The target is a MazG-like protein from Lactobacillales.

Target sequence: MDINTFNARAQAIRERYHALEIKQNGQPWSVEQDALAFLTDAALVGRLVMDKEESWPTSQTETSLAYKMGETIWWLASIAEAESIDLATAMEDFLRSREEHLGL

Starting nanobody (VHH) binder, numbered sequentially: EVQLVESGGGLVQPGRSLTLSCAASGFLTEENLMGWYRQAPGKQRELVAAIILPVIVYADSVKGRFTISRDNAKNSIYLQMNSLRPEDTALYYCAAIVDEGYYKRLYWGQGTQVTVSS

Co-folded model of the target and the binder:
Amino acid sequence: MDINTFNARAQAIRERYHALEIKQNGQPWSVEQDALAFLTDAALVGRLVMDKEESWPTSQTETSLAYKMGETIWWLASIAEAESIDLATAMEDFLRSREEHLGL
Amino acid sequence: EVQLVESGGGLVQPGRSLTLSCAASGFLTEENLMGWYRQAPGKQRELVAAIILPVIVYADSVKGRFTISRDNAKNSIYLQMNSLRPEDTALYYCAAIVDEGYYKRLYWGQGTQVTVSS
């Protein structure tokens, strides 16, 4: 799946969740609240890696690492849309910069 | 079904300290982000601090003066507010993000008033 197709699907899903948020809270989440959800899921990704590597679960989360990684990336796509950032361009710019720096 | 109850607000002089508490009831764990927002008269509600260890974030205006902490056994968070200024005067809200299956929901407390005045 290419990044532009991913962003289009992510946006369609986010629009559905905005409707739920309006129903529950009277308005859609702000981008700041999207960022808090991103931090939540990013922390859980890190926690799931640490639990797996330590072989000792310290939480009762039922989600898989892979699923939570996908959800975390979806929050980044949602933030990019809310901030009018072309995520594909942002990713390309970063990779190109590091390839040049590292001689790749 | 999550309820958040703030306490510890009050009237204090500039330069003094105050500690806010938020007790959560309902189904919350250390895997749920909790935090503090504030709303001054005539302004939008703004993030003050949030915690989901190991991640802690602060608004720039409170860095070095405020400290958020969490007691998972009591299902509570705290905000230690030092070197208070009149611009810290606001209604302070506790907030939590809860994963309710296929979506996340943001819960709010009723707020506790902090007034910093000479």

All structures and effects on binding are computed estimates, untested by experiment.

## Variant 1: Y102->W

Binder Y102, in CDR3, rests against target Y17 and hydrogen-bonds to it through the backbone. With Y102->W, predicted affinity rises, and the edit is kept. Tryptophan retains both interactions and also reaches target L20, so its larger ring probably covers more of this hydrophobic patch.

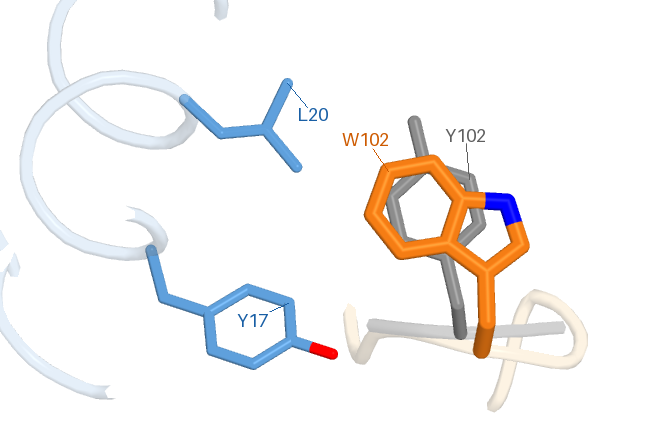
Y102->W beside target Y17 and L20, with the old side chain gray, the new one orange and target residues blue. These views use one predicted model apiece and draw its polar contacts as dashes; the text follows the consensus of the predictions, so the two can differ.

## Variant 2: K104->R

Binder K104, in CDR3, lies against target W29, A37 and W75 and forms salt bridges with D41 and E71, near K68. K104->R impairs predicted binding and is dropped. Arginine keeps those bridges but loses W75, while binder D99 loses its bridge to target K68. The broader guanidinium group may fit this site less well.

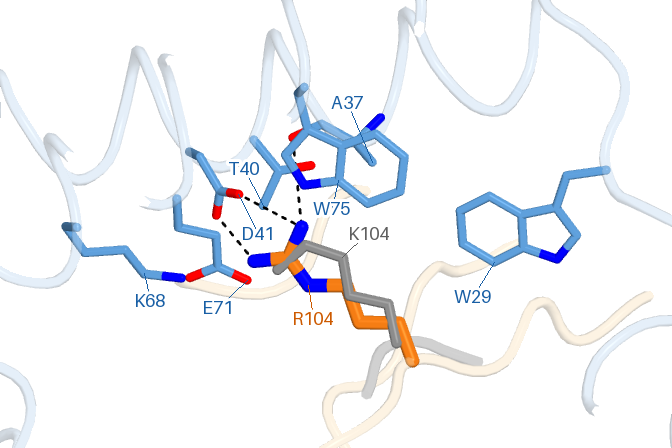
K104->R among target W29, D41, K68, E71 and W75.

## Variant 3: I52->V

Binder I52, in CDR2, touches target L39. The computed effect of I52->V, judged against the best design so far, is about neutral, and isoleucine stays. Valine touches target A43 instead, apparently trading one small hydrophobic contact for another.

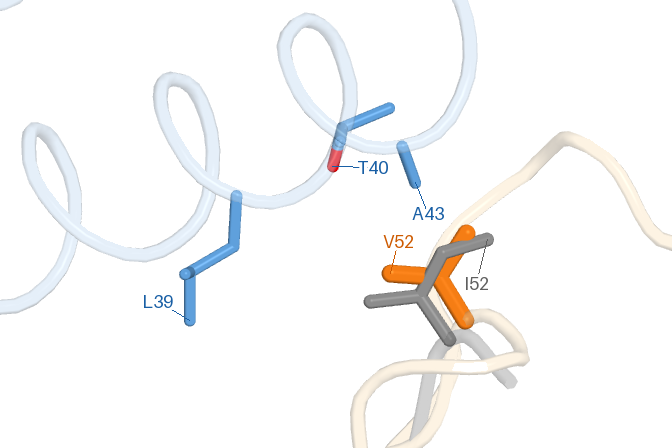
I52->V beside target L39, T40 and A43.

## Variant 4: E30->K, I97->T, L106->D

Binder E30, in CDR1, pairs with target R47. In CDR3, I97 contacts target L36 and A37, and L106 contacts target W29 and Q33. Together, the edits leave the modeled hold far looser and are discarded. The binder cannot be placed reliably. Repulsion from R47 and lost hydrophobic contact are both plausible, but neither is isolated.

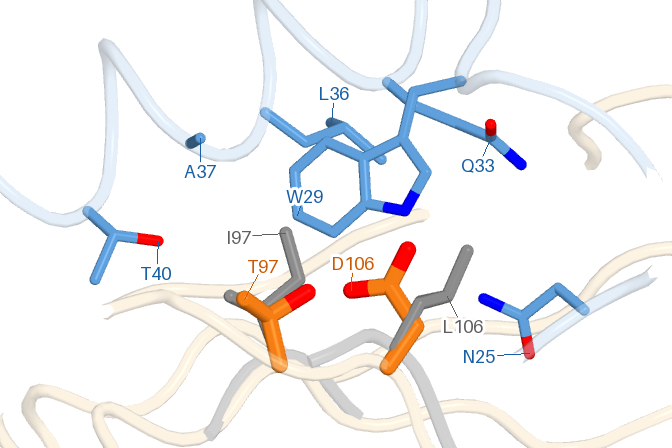
I97->T and L106->D, overlaid on the earlier design's pose, near target W29, Q33, L36 and A37.

## Variant 5: T29->Q, Y103->S, K104->I

Binder T29, in CDR1, grazes target S59. In CDR3, Y103 rests on target Y17 and L20, and K104 bridges target D41 and E71. A large predicted impairment follows these edits, and none is kept. The binding geometry is uncertain. Losing the aromatic ring or the positive charge could be responsible.

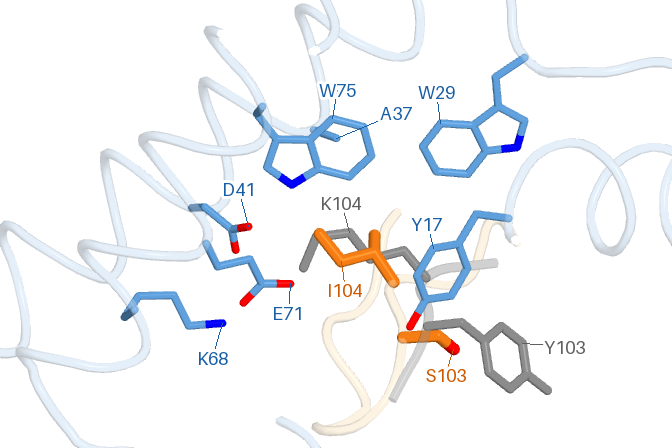
K104->I and Y103->S near target Y17, W29, D41 and E71.

## Variant 6: A50->Y

Binder A50, in CDR2, makes only slight contact with target L36. Predicted affinity decreases sharply following A50->Y, so alanine stays. No dependable complex emerges, possibly because tyrosine needs more room than this position offers.

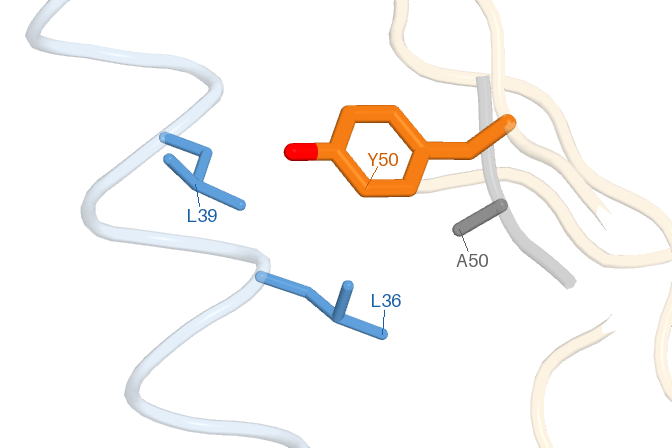
A50->Y beside target L36 and L39.

## Variant 7: P54->G

Binder P54, in CDR2, has no consistent contact with the target. With P54->G, predicted affinity rises, and the edit is carried forward. Glycine also lacks a partner, but binder E31 gains contacts with target L44, S59 and Q60, while the bridge from binder E30 to target R47 disappears. A more flexible backbone may let neighboring loops settle differently.

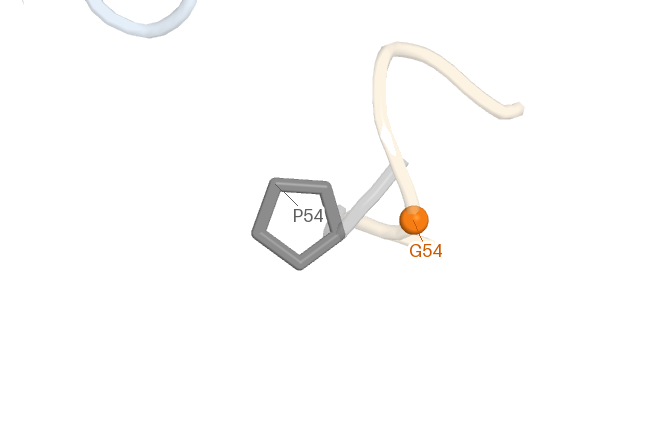
P54->G, with no target residue near enough to draw.

## Variant 8: E31->S

Binder E31, in CDR1, now touches target L44, forms a salt bridge with R47 and hydrogen-bonds to the S59–T61 loop. E31->S greatly impairs modeled binding and is dropped. Serine merely brushes target T40, and binder L53 loses target W56. The side chain is probably too short to reach glutamate's partners.

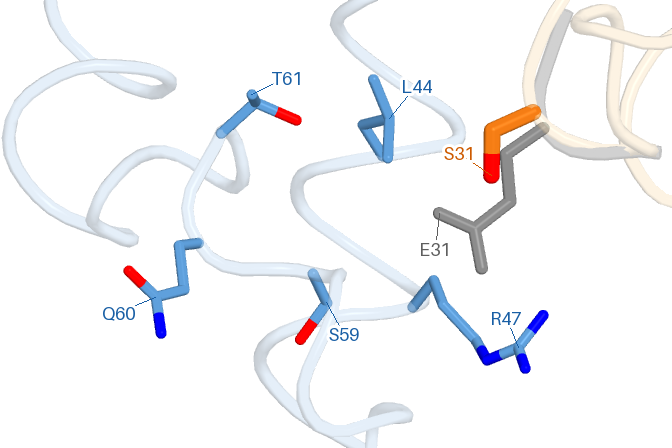
E31->S near target L44, R47, S59, Q60 and T61.

## Variant 9: L28->V

Binder L28, in CDR1, makes no lasting target contact. The predicted effect of L28->V is roughly neutral, and leucine stays. Valine does not engage the target either, which likely explains the indifference.

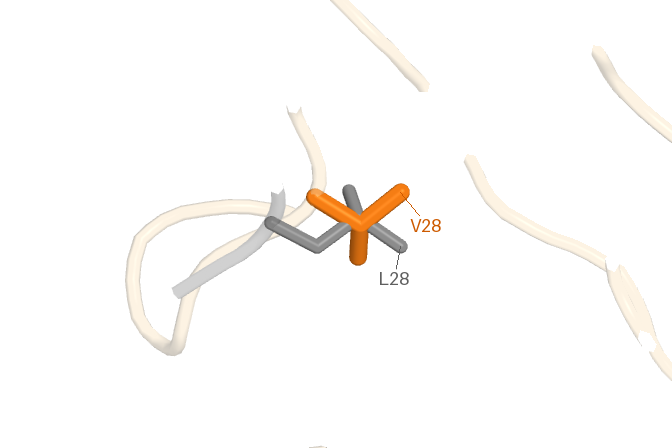
L28->V, with no target residue within drawing range.

## Variant 10: L28->V, E31->N, E100->M

Binder L28 and E100 (CDR3) lack stable partners, whereas E31 engages target L44, R47 and the S59–T61 loop. The edits leave the modeled hold about as it was and are not adopted. V28 and M100 remain unengaged. N31 touches target L44 and hydrogen-bonds to R47 and Q60, and binder E30 regains R47. Asparagine seems to preserve contacts that serine cannot.

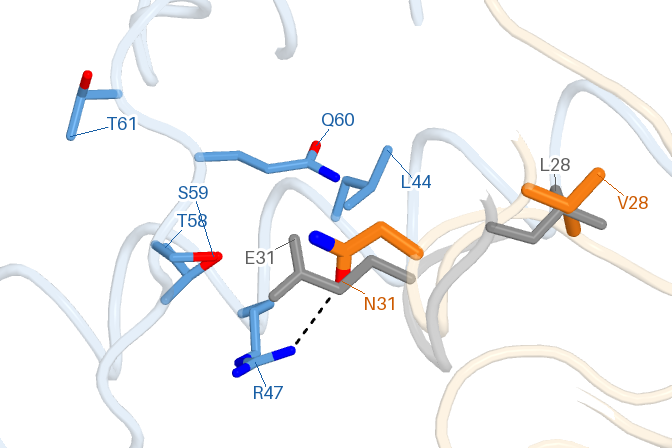
E31->N and L28->V with target L44, R47 and the T58–T61 loop.

## Variant 11: L53->T

Binder L53, in CDR2, nestles against target A43, R47 and W56. L53->T brings a large predicted loss of binding and is rejected. Threonine keeps R47 and W56 but loses A43, and binder E31 loses its hydrogen bonds to target T61. The smaller, polar side chain probably fills this site poorly.

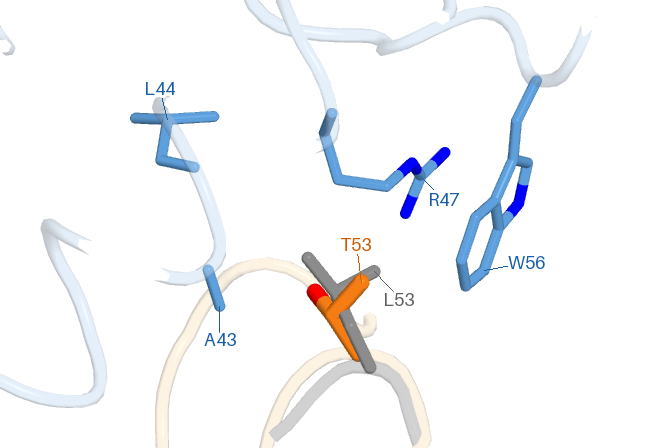
L53->T among target A43, L44, R47 and W56.

## Variant 12: E31->A, I52->P, Y103->F

Binder E31 engages target L44, R47 and the S59–T61 loop. Binder I52 touches target L39 and A43, and binder Y103 touches target Y17 and L20. Computed affinity decreases steeply following these edits, and all are dropped. A31 only skims target T40 and L44, P52 meets T40, and F103 keeps its partners while adding target Q24. Shortening residue 31 is a likely cause, given the serine result, though the other edits may contribute.

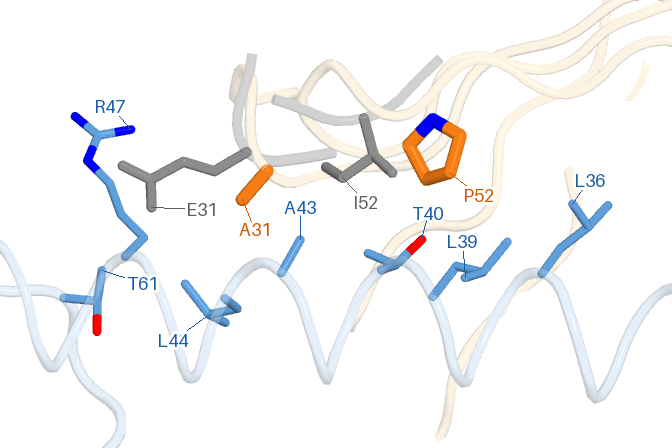
E31->A and I52->P near target L39, T40, A43, L44 and R47.

## Variant 13: E31->N, N32->D, I52->V

Binder E31 and I52 start from those same contacts, while N32, in CDR1, has no regular partner. With these edits, predicted affinity rises, and all three are kept. N31 touches target L44 and hydrogen-bonds to R47, V52 meets target T40, and D32 remains unengaged. Binder E30 regains target R47 and binder L53 adds target L44, although binder K104 loses target E71. D32 might favorably relocate the loop's negative charge, but no single edit can be credited.

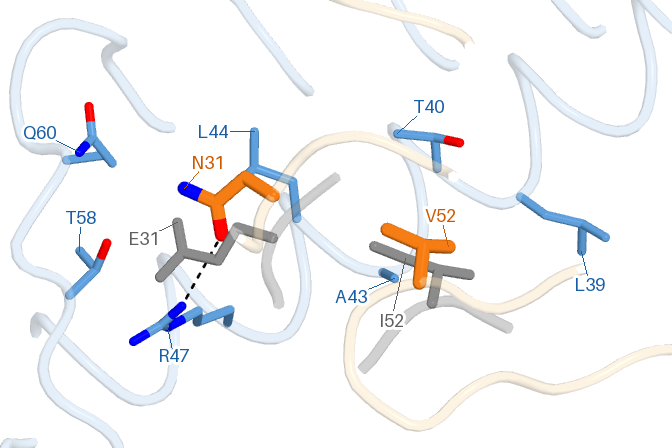
E31->N and I52->V near target L39, T40, L44 and R47.

## Variant 14: T29->N

Binder T29 now leans on target Q60. T29->N hardly moves predicted binding and is not retained. Asparagine makes only glancing contact with Q60, suggesting that this interaction contributes little.

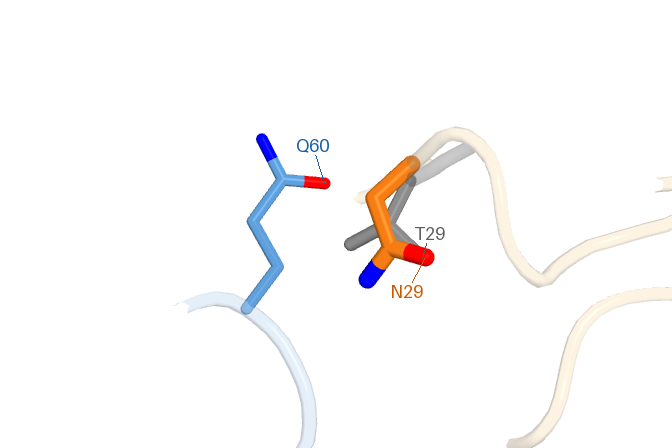
T29->N beside target Q60.

## Variant 15: V52->L

Binder V52 sits against target T40. The predicted effect of V52->L, judged against the best design so far, is a large reduction in binding, so valine stays. Leucine still touches T40, so the contacts do not explain the loss. The position may prefer the beta-branched shape shared by valine and isoleucine.

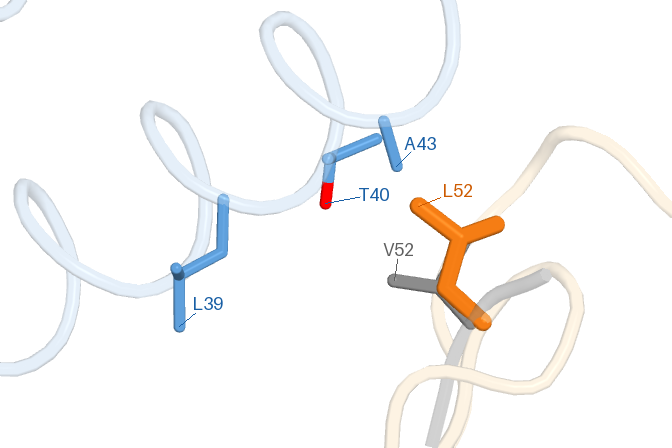
V52->L beside target L39, T40 and A43.

## Variant 16: L106->T

Binder L106 rests on target W29 and makes a backbone hydrogen bond to target N25. L106->T leaves the modeled hold much looser and is discarded. Threonine scarcely reaches target N25, W29 or Q33, and binder L47 loses target E32. Leucine's longer hydrophobic side chain probably anchors this end of CDR3.

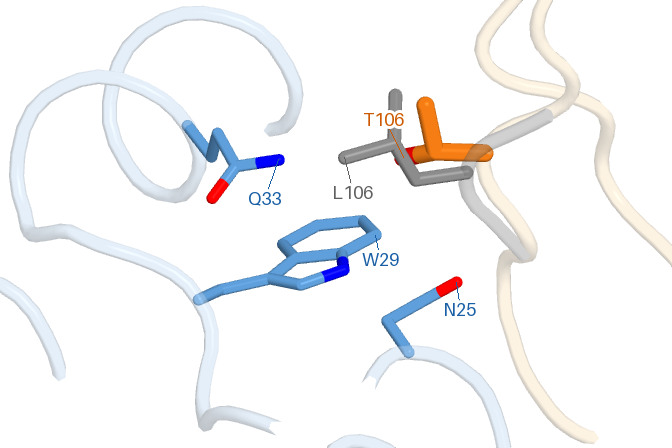
L106->T beside target N25, W29 and Q33.

## Final design

The best design overall is variant 13, which carries E31->N, N32->D, I52->V, P54->G and Y102->W. It is predicted to bind far better than the starting design, with a confidently modeled interface.

Final sequence: EVQLVESGGGLVQPGRSLTLSCAASGFLTENDLMGWYRQAPGKQRELVAAIVLGVIVYADSVKGRFTISRDNAKNSIYLQMNSLRPEDTALYYCAAIVDEGWYKRLYWGQGTQVTVSS

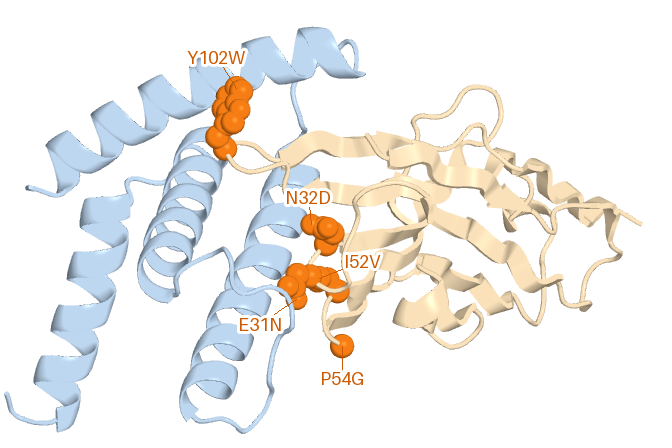
The final complex, with the target pale blue, the binder pale orange and side chains that differ from the start as orange spheres.

## What the target favors

In CDR3, the predictions favor aromatic residues against target Y17 and L20, particularly tryptophan at binder position 102. Lysine suits position 104 better than arginine, lying against target W29 and W75 while pairing with D41. Leucine at 106 covers target W29.

In CDR2, they favor a small residue at 50, valine or isoleucine at 52, leucine at 53 against target A43 and W56, and glycine over proline at 54. In CDR1, position 31 appears to need a polar side chain that reaches target R47, such as glutamate or asparagine, with binder E30 available for a salt bridge. Positions 28 and 29 tolerate conservative edits.

The predictions argue against tyrosine at binder position 50, leucine at 52, very short side chains at 31, and small polar replacements for L53 or L106.